# Side-chain substitutions in a minibinder against a Bacteroidales protein

The target was the secretion system C-terminal sorting domain-containing protein from a Bacteroidales bacterium.

Target sequence: MQSNSVMVLVLNNTLYVNLGKIIKRGNLIIHDASGKTIFKEQIEETNYEVIKLDQPQGKYWITIDSENDLTKKTFHLK

Starting binder: SLEELVELFLEALREFARQNPGPVTVRVRTVNSRGEVVESFSIRIDSEEQFEELRRHILRRFREELEEEEEEEEEEQ

In silico complex, binder last:
């Protein structure tokens, strides 16, 4: 059985994202606290993403929008 | 604890890789302050040694982050 949810770990301004399954096609979107999109990419045939963010300290959230699933997680940058 | 979260994170990735044929691919992106990708590459992980190396790398970076915070506090004082 596949992992049941997206997991996000943040260390030193780097996001380690475990998608829980291979996503054939989808979008990875990061918003800041005001709702502004600061990063968006298409994800294809991947199950693990590492993203280094050069962004100020604060609260953010990441959205994983795949075929039949939408997951949102919040995280903080220090 | 953060170490426990890292262990759960890596365990979930190992379970996923065990259930899916083919190597685990890690995509690495570096994003600048304007939201632009300035570096992009992929890393293939297909052995227990590579998973363990990733685990040690993440834990080392976590410890380095704590040390940086301590150094900054000392310099400000």
């Amino acid at each position: 059985m596949q992992s049941n949810s997206v997991m996000v770990l943040v260390l030193n301004n780097t996001l380690y994202v475990n998608l829980g399954k291979i996503i054939k096609r989808g979008n990875l979107i990061i918003h800041d606290a005001s709702g502004k999109t600061i990063f968006k990419e298409q994800i294809e045939e991947t199950n693990y993403e590492v993203i280094k963010l050069d962004q100020p300290q604060g609260k953010y959230w990441i959205t994983i929008d795949s075929e039949n699933d939408l997951t949102k997680k919040t995280f903080h940058l220090k | 604890s953060l170490e426990e979260l890292v262990e759960l994170f890596l365990e979930a990735l190992r379970e996923f890789a065990r259930q899916n044929p083919g190597p685990v691919t890690v995509r690495v992106r570096t994003v600048n302050s304007r939201g632009e990708v300035v570096e992009s590459f992929s890393i293939r992980i297909d052995s227990e040694e590579q998973f363990e190396e990733l685990r040690r790398h993440i834990l080392r970076r976590f410890r380095e982050e704590l040390e940086e915070e301590e150094e900054e506090e000392e310099e400000e004082q």

All structures and outcomes came from comparing computed predictions, and none was measured.

## 1. E65→W

The template, meaning the best design so far, was the starting binder. It could not be placed reliably on the target, so E65 in helix 2 had no assignable partners. With tryptophan there, predicted affinity was essentially unaltered. The binder's placement stayed uncertain.

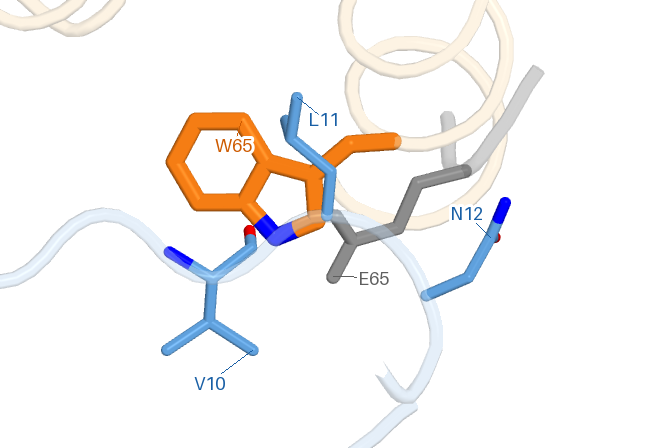
E65→W near target V10, L11 and N12, with the old binder laid onto the new pose (old side chain gray, new orange, target residues blue). Dashes in these pictures mark polar contacts in a single prediction; some don't hold up in repeat predictions, and the text doesn't count them.

## 2. V37→M

Binder V37, a loop residue without defined contacts, became the longer methionine. The substitution was predicted to weaken the interaction and was dropped. No dependable interface emerged to explain why.

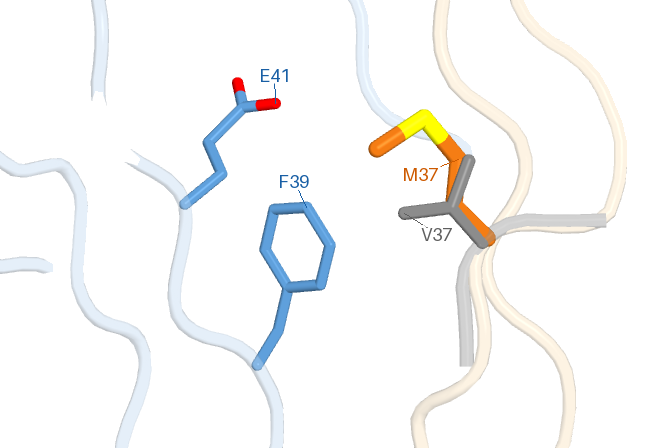
V37→M beside target F39 and E41.

## 3. L13→Q + N20→M + R27→E

These binder positions lay in helix 1, a loop and strand 1, respectively, all without established partners. Grafting the substitutions onto the template loosened its modelled grip. Docking remained unresolved, and the loss could not be assigned to any one change.

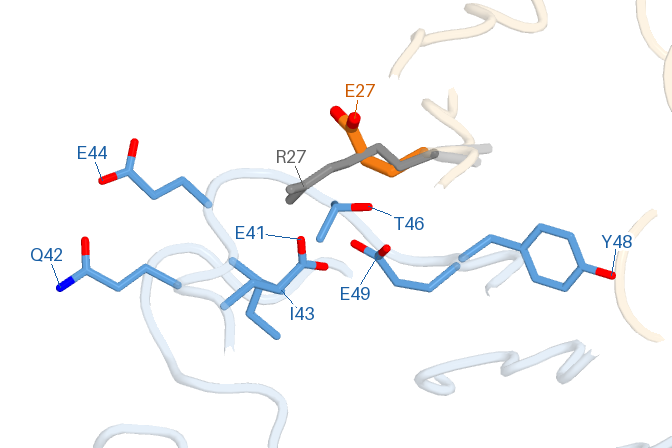
R27→E with target E41, Q42, Y48 and E49.

## 4. L8→E + Q19→N + V28→E

Binder L8 and Q19 in helix 1 and V28 in strand 1 had no trustworthy contacts. Expected affinity stayed in the same class. Trading two hydrophobic residues for acids and shortening an amide left the binding mode undefined.

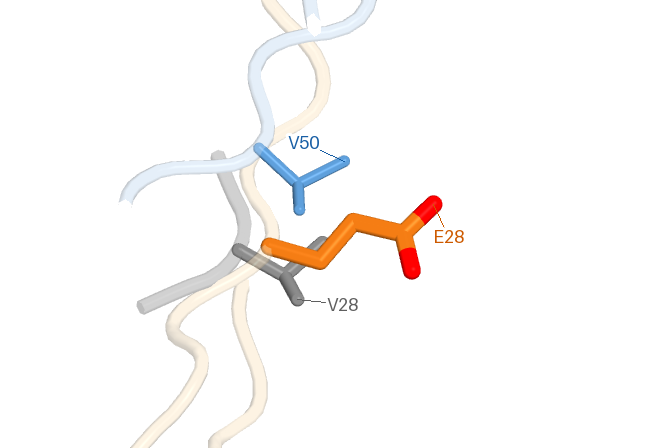
V28→E near target V50.

## 5. L13→H + R29→K + T30→Y

This variant altered binder L13 in helix 1 and R29 and T30 in strand 1, whose partners were unknown. The computed interaction was left much as it was. Again the binder found no convincing position.

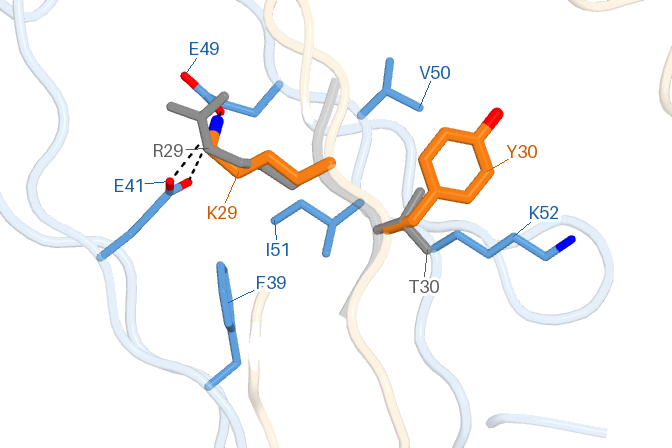
R29→K + T30→Y with target F39, E41 and E49 through K52.

## 6. E65→L

Binder E65, still without a defined partner, became leucine. The template's predicted grip was about the same. Like tryptophan, this hydrophobic replacement did not settle the docking.

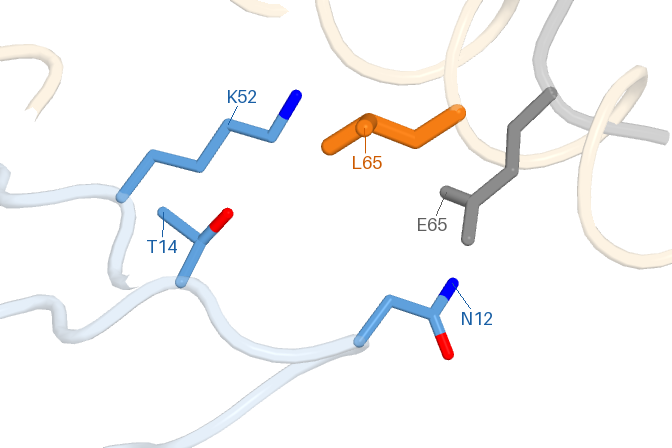
E65→L near target N12, T14 and K52, with the old binder laid onto the new pose.

## 7. S33→N

Binder S33, a loop residue with no reliable contacts, became the larger polar asparagine. Modelled affinity was effectively unaltered, and the arrangement of the complex remained doubtful.

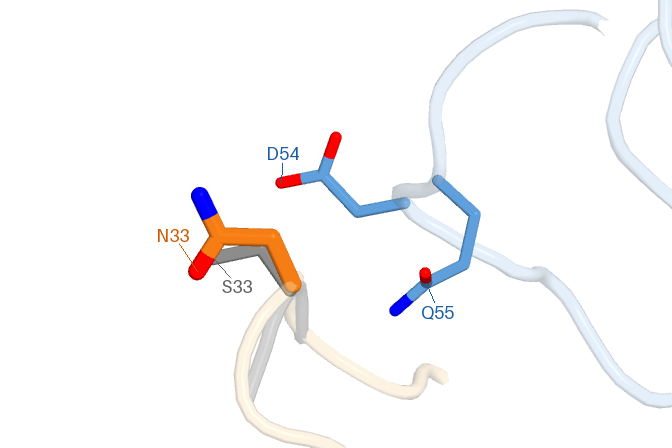
S33→N beside target D54 and Q55.

## 8. S33→K

The same serine was replaced by positively charged lysine. This left the predicted interaction more or less alone. With the binder's placement uncertain, no charge pairing could be established.

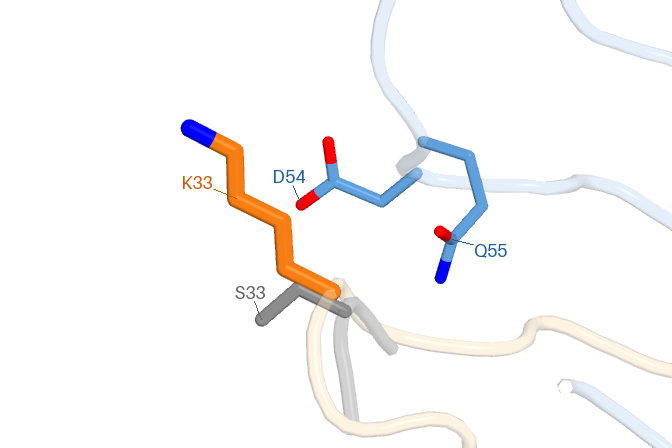
S33→K beside target D54 and Q55.

## 9. L5→E

Binder L5, early in helix 1 and without assignable contacts, became glutamate. Grafting this onto the template improved its predicted grip, and the variant became the new template.

The binder now took up a credible position, with E5 just grazing target L9. So slight a contact did not explain the gain. Removing a hydrophobic side chain may have disfavored competing arrangements.

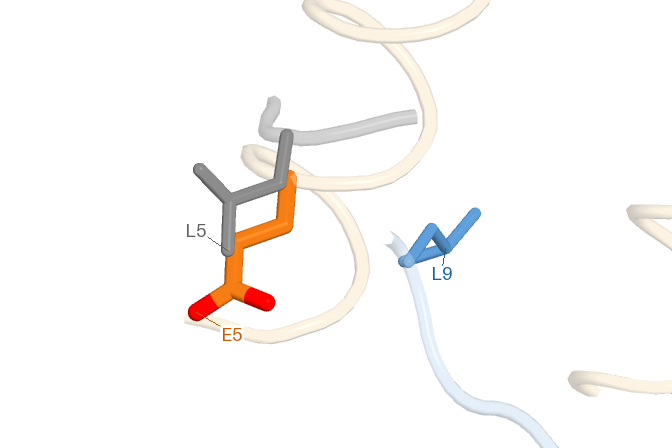
L5→E near target L9.

## 10. F16→W

Binder F16 in helix 1 rested against target G20, K21, I22 and N47. With tryptophan, predicted affinity stayed in the same class, and the template was retained.

W16 kept only I22 and N47. Elsewhere, binder R61 gained a hydrogen bond to target Y16, and binder E65 a salt bridge to target K78. Gains and losses may have roughly cancelled.

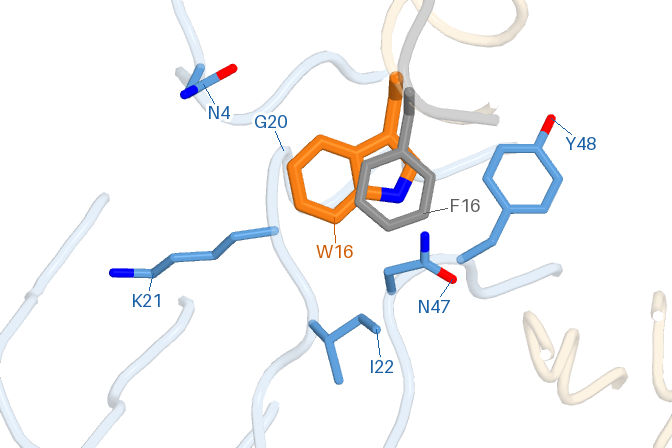
F16→W with target G20, K21, I22 and N47.

## 11. F16→W + T25→L + S33→R

In the template, F16 lay against target G20, K21, I22 and N47, T25 in strand 1 brushed target N47 and Y48, and the S33 backbone hydrogen-bonded to target Q55. Together, the substitutions strengthened the computed interaction, and all three were carried forward.

W16 hydrogen-bonded to the backbone of target G20. The L25 backbone bonded to target T46 and N47 and paired with the main chain of N47 and Y48, while binder R27 gained a hydrogen bond to the target Q42 backbone. R33 kept the Q55 bond and engaged target D54 through packing, a salt bridge and a hydrogen bond to its backbone.

Since F16→W alone had been neutral, better strand pairing or the new charge pair probably contributed, although neither was isolated.

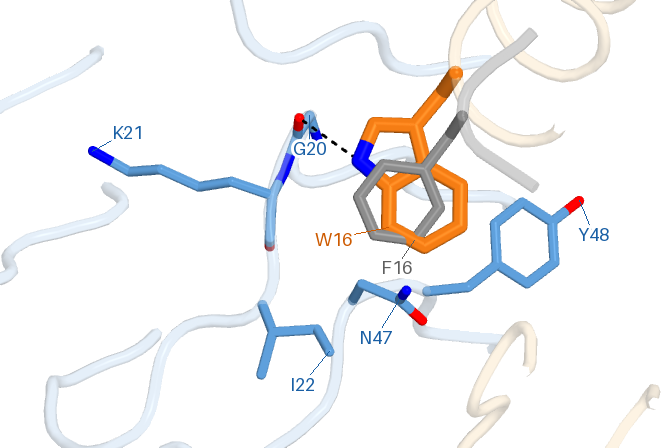
F16→W with target G20, K21, I22, N47 and Y48.

## 12. L13→Y + W16→Y + L25→Q

Binder L13 leaned on target Y48, W16 met target G20, K21 and N47, and the L25 backbone bonded to target T46 through Y48. Introducing these substitutions greatly loosened the template's modelled grip, and they were discarded.

The binder no longer docked reliably. Crowding near target Y48, loss of the indole or greater polarity at position 25 could each have contributed.

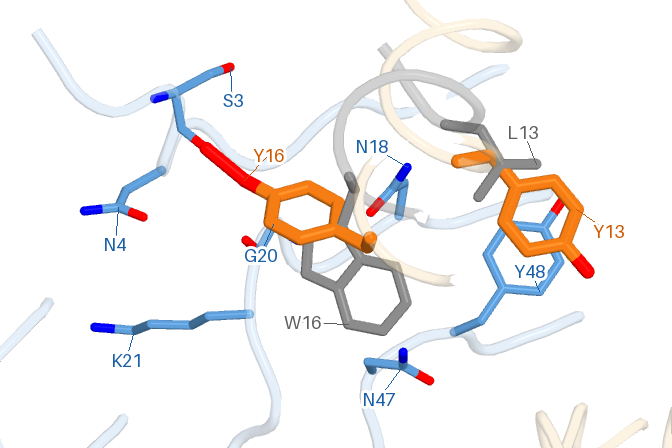
L13→Y + W16→Y with target N18, G20, K21, N47 and Y48.

## 13. T30→V

Binder T30 in strand 1 lay against target K52, and valine exchanged its hydroxyl for a methyl group. Predicted affinity improved, and this variant became the template.

V30 still contacted K52, but the binder shifted. Its E5 gained a hydrogen bond to target N12, its F9 met target V50, and its W16 met target N18. Binder L2, V6 and F9 lost contact with target L11, L9 and M7, respectively. Valine favors strands and plausibly suited the aliphatic stem of lysine, though the gain may also have come from the repositioning.

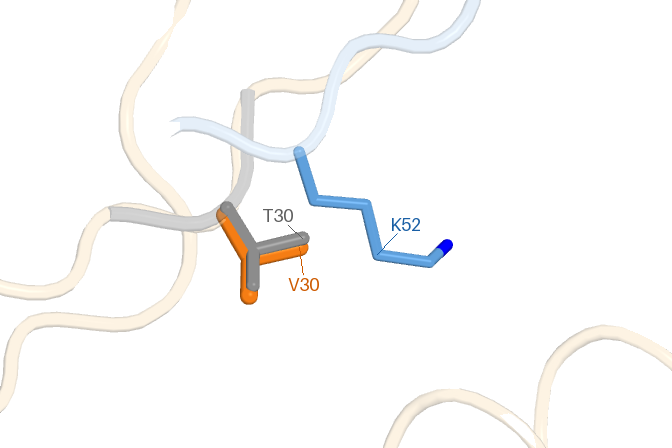
T30→V beside target K52.

## 14. N20→D

Binder N20, in the loop after helix 1, made only glancing contact with target G20 and Y48. Aspartate was predicted to weaken the interaction sharply and was not kept.

D20 had no persistent partner, and binder L25 lost its packing against target E45. A negative charge may have been poorly tolerated at the interface rim, or may have disturbed the loop leading into strand 1.

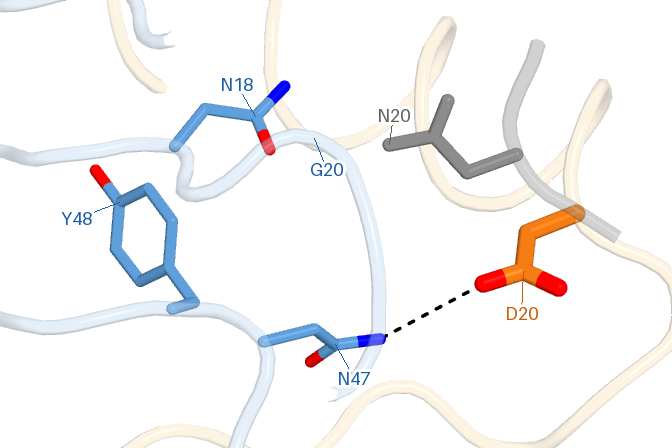
N20→D near target N18, G20, N47 and Y48.

## 15. V26→M

Binder V26 in strand 1 sat against target Y48. Placing methionine there loosened the template's expected grip severely, so valine stayed.

M26 reached target V50 as well as Y48, and the binder moved. Its F9, W16 and I58 gained contact with target L9, N47 and Y16, respectively. However, the links that had appeared with T30→V, to target N12, V50 and N18, disappeared. The longer side chain probably competed with binder F9 for target V50 and displaced helix 1.

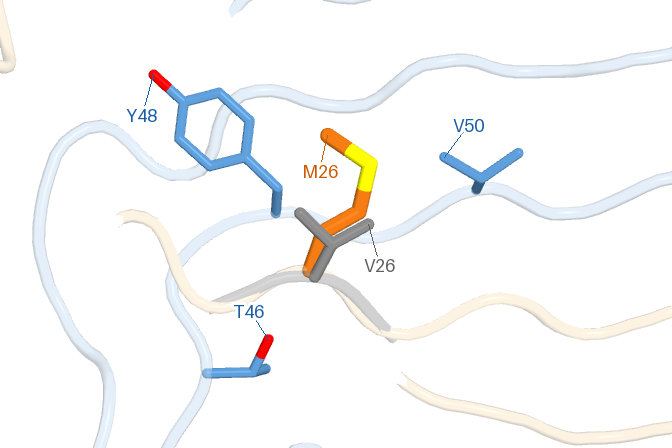
V26→M with target T46, Y48 and V50.

## 16. V26→M + V37→I + E70→A

Binder V26 touched target Y48, binder V37 touched target F39, and E70 in helix 2 had no lasting partner. Computed affinity was heavily compromised, and the template stood.

M26 again reached target V50, I37 kept F39, and A70 remained unengaged. The binder shifted, with L2 and F9 gaining target L11 and L9, while E5, F9 and P23 lost target N12, V50 and I22, respectively. V26→M was the likeliest cause, given its effect alone.

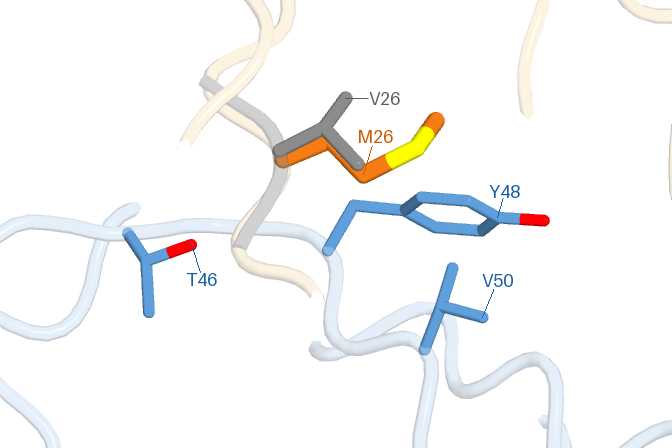
V26→M beside target T46, Y48 and V50.

## 17. V26→M + V37→I + L66→E

The same valines, against target Y48 and F39, were changed along with binder L66, a helix 2 residue without stable target contact. The predicted interaction was much weaker, and the variant was set aside.

M26 and I37 made the same contacts as in the preceding variant, and E66 found no steady partner. Binder F9 gained target L9 and W16 gained target G20 and N47, but E5, F9 and P23 suffered the same losses. Methionine again seemed chiefly responsible.

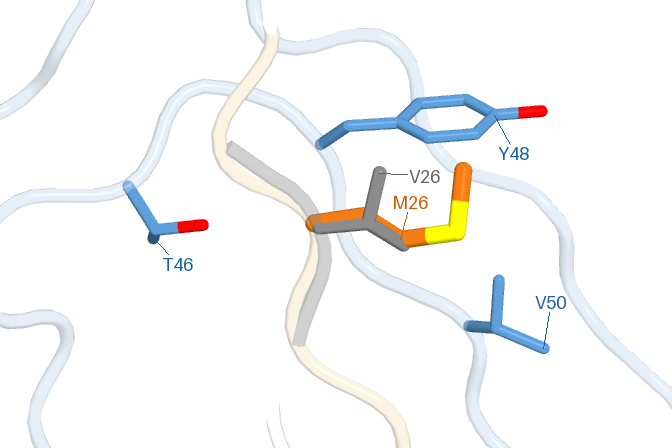
V26→M near target T46, Y48 and V50.

## What the predictions favored

The best design carried L5→E + F16→W + T25→L + T30→V + S33→R. It was predicted to bind far better than the starting design, with moderate confidence in its interface.

Final binder: SLEEEVELFLEALREWARQNPGPVLVRVRVVNRRGEVVESFSIRIDSEEQFEELRRHILRRFREELEEEEEEEEEEQ

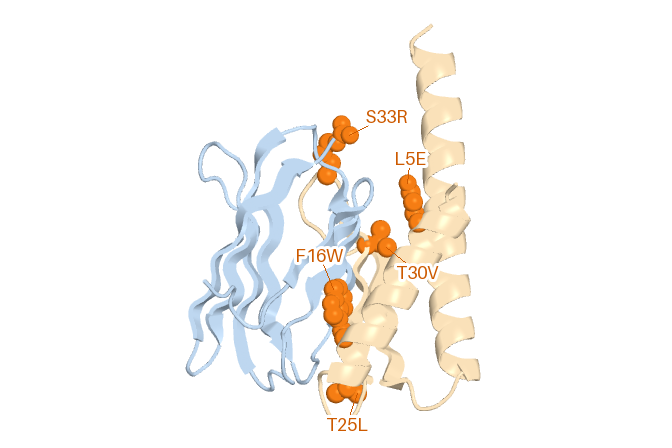
The final complex, with the target pale blue, the binder pale orange and side chains that differ from the start as orange spheres.

The predictions favored a binder strand, residues 25 to 31, paired backbone to backbone with target N47 through K52. Aliphatic side chains suited it: L25 against target I22, E45 and T46, and compact valines at 26, 28, 30 and 31 against target Y48, V50, K52 and F39, respectively. Arginines complemented the target's acids, with binder R27 and R29 at E41, R27 also at E49, and R33 at D54, although none was tested alone.

On helix 1, the preferred arrangement had glutamate at 5 by target N12, aromatic F9 on target Y16 and V50, and hydrophobic L13 and W16 around target Y48. Phenylalanine served about as well at 16 when compared directly.

The predictions disfavored methionine at 26, aspartate at 20 and the combination L13→Y + W16→Y + L25→Q. At position 26, extra reach appeared to be worth less than preserving the fit of the neighboring helix.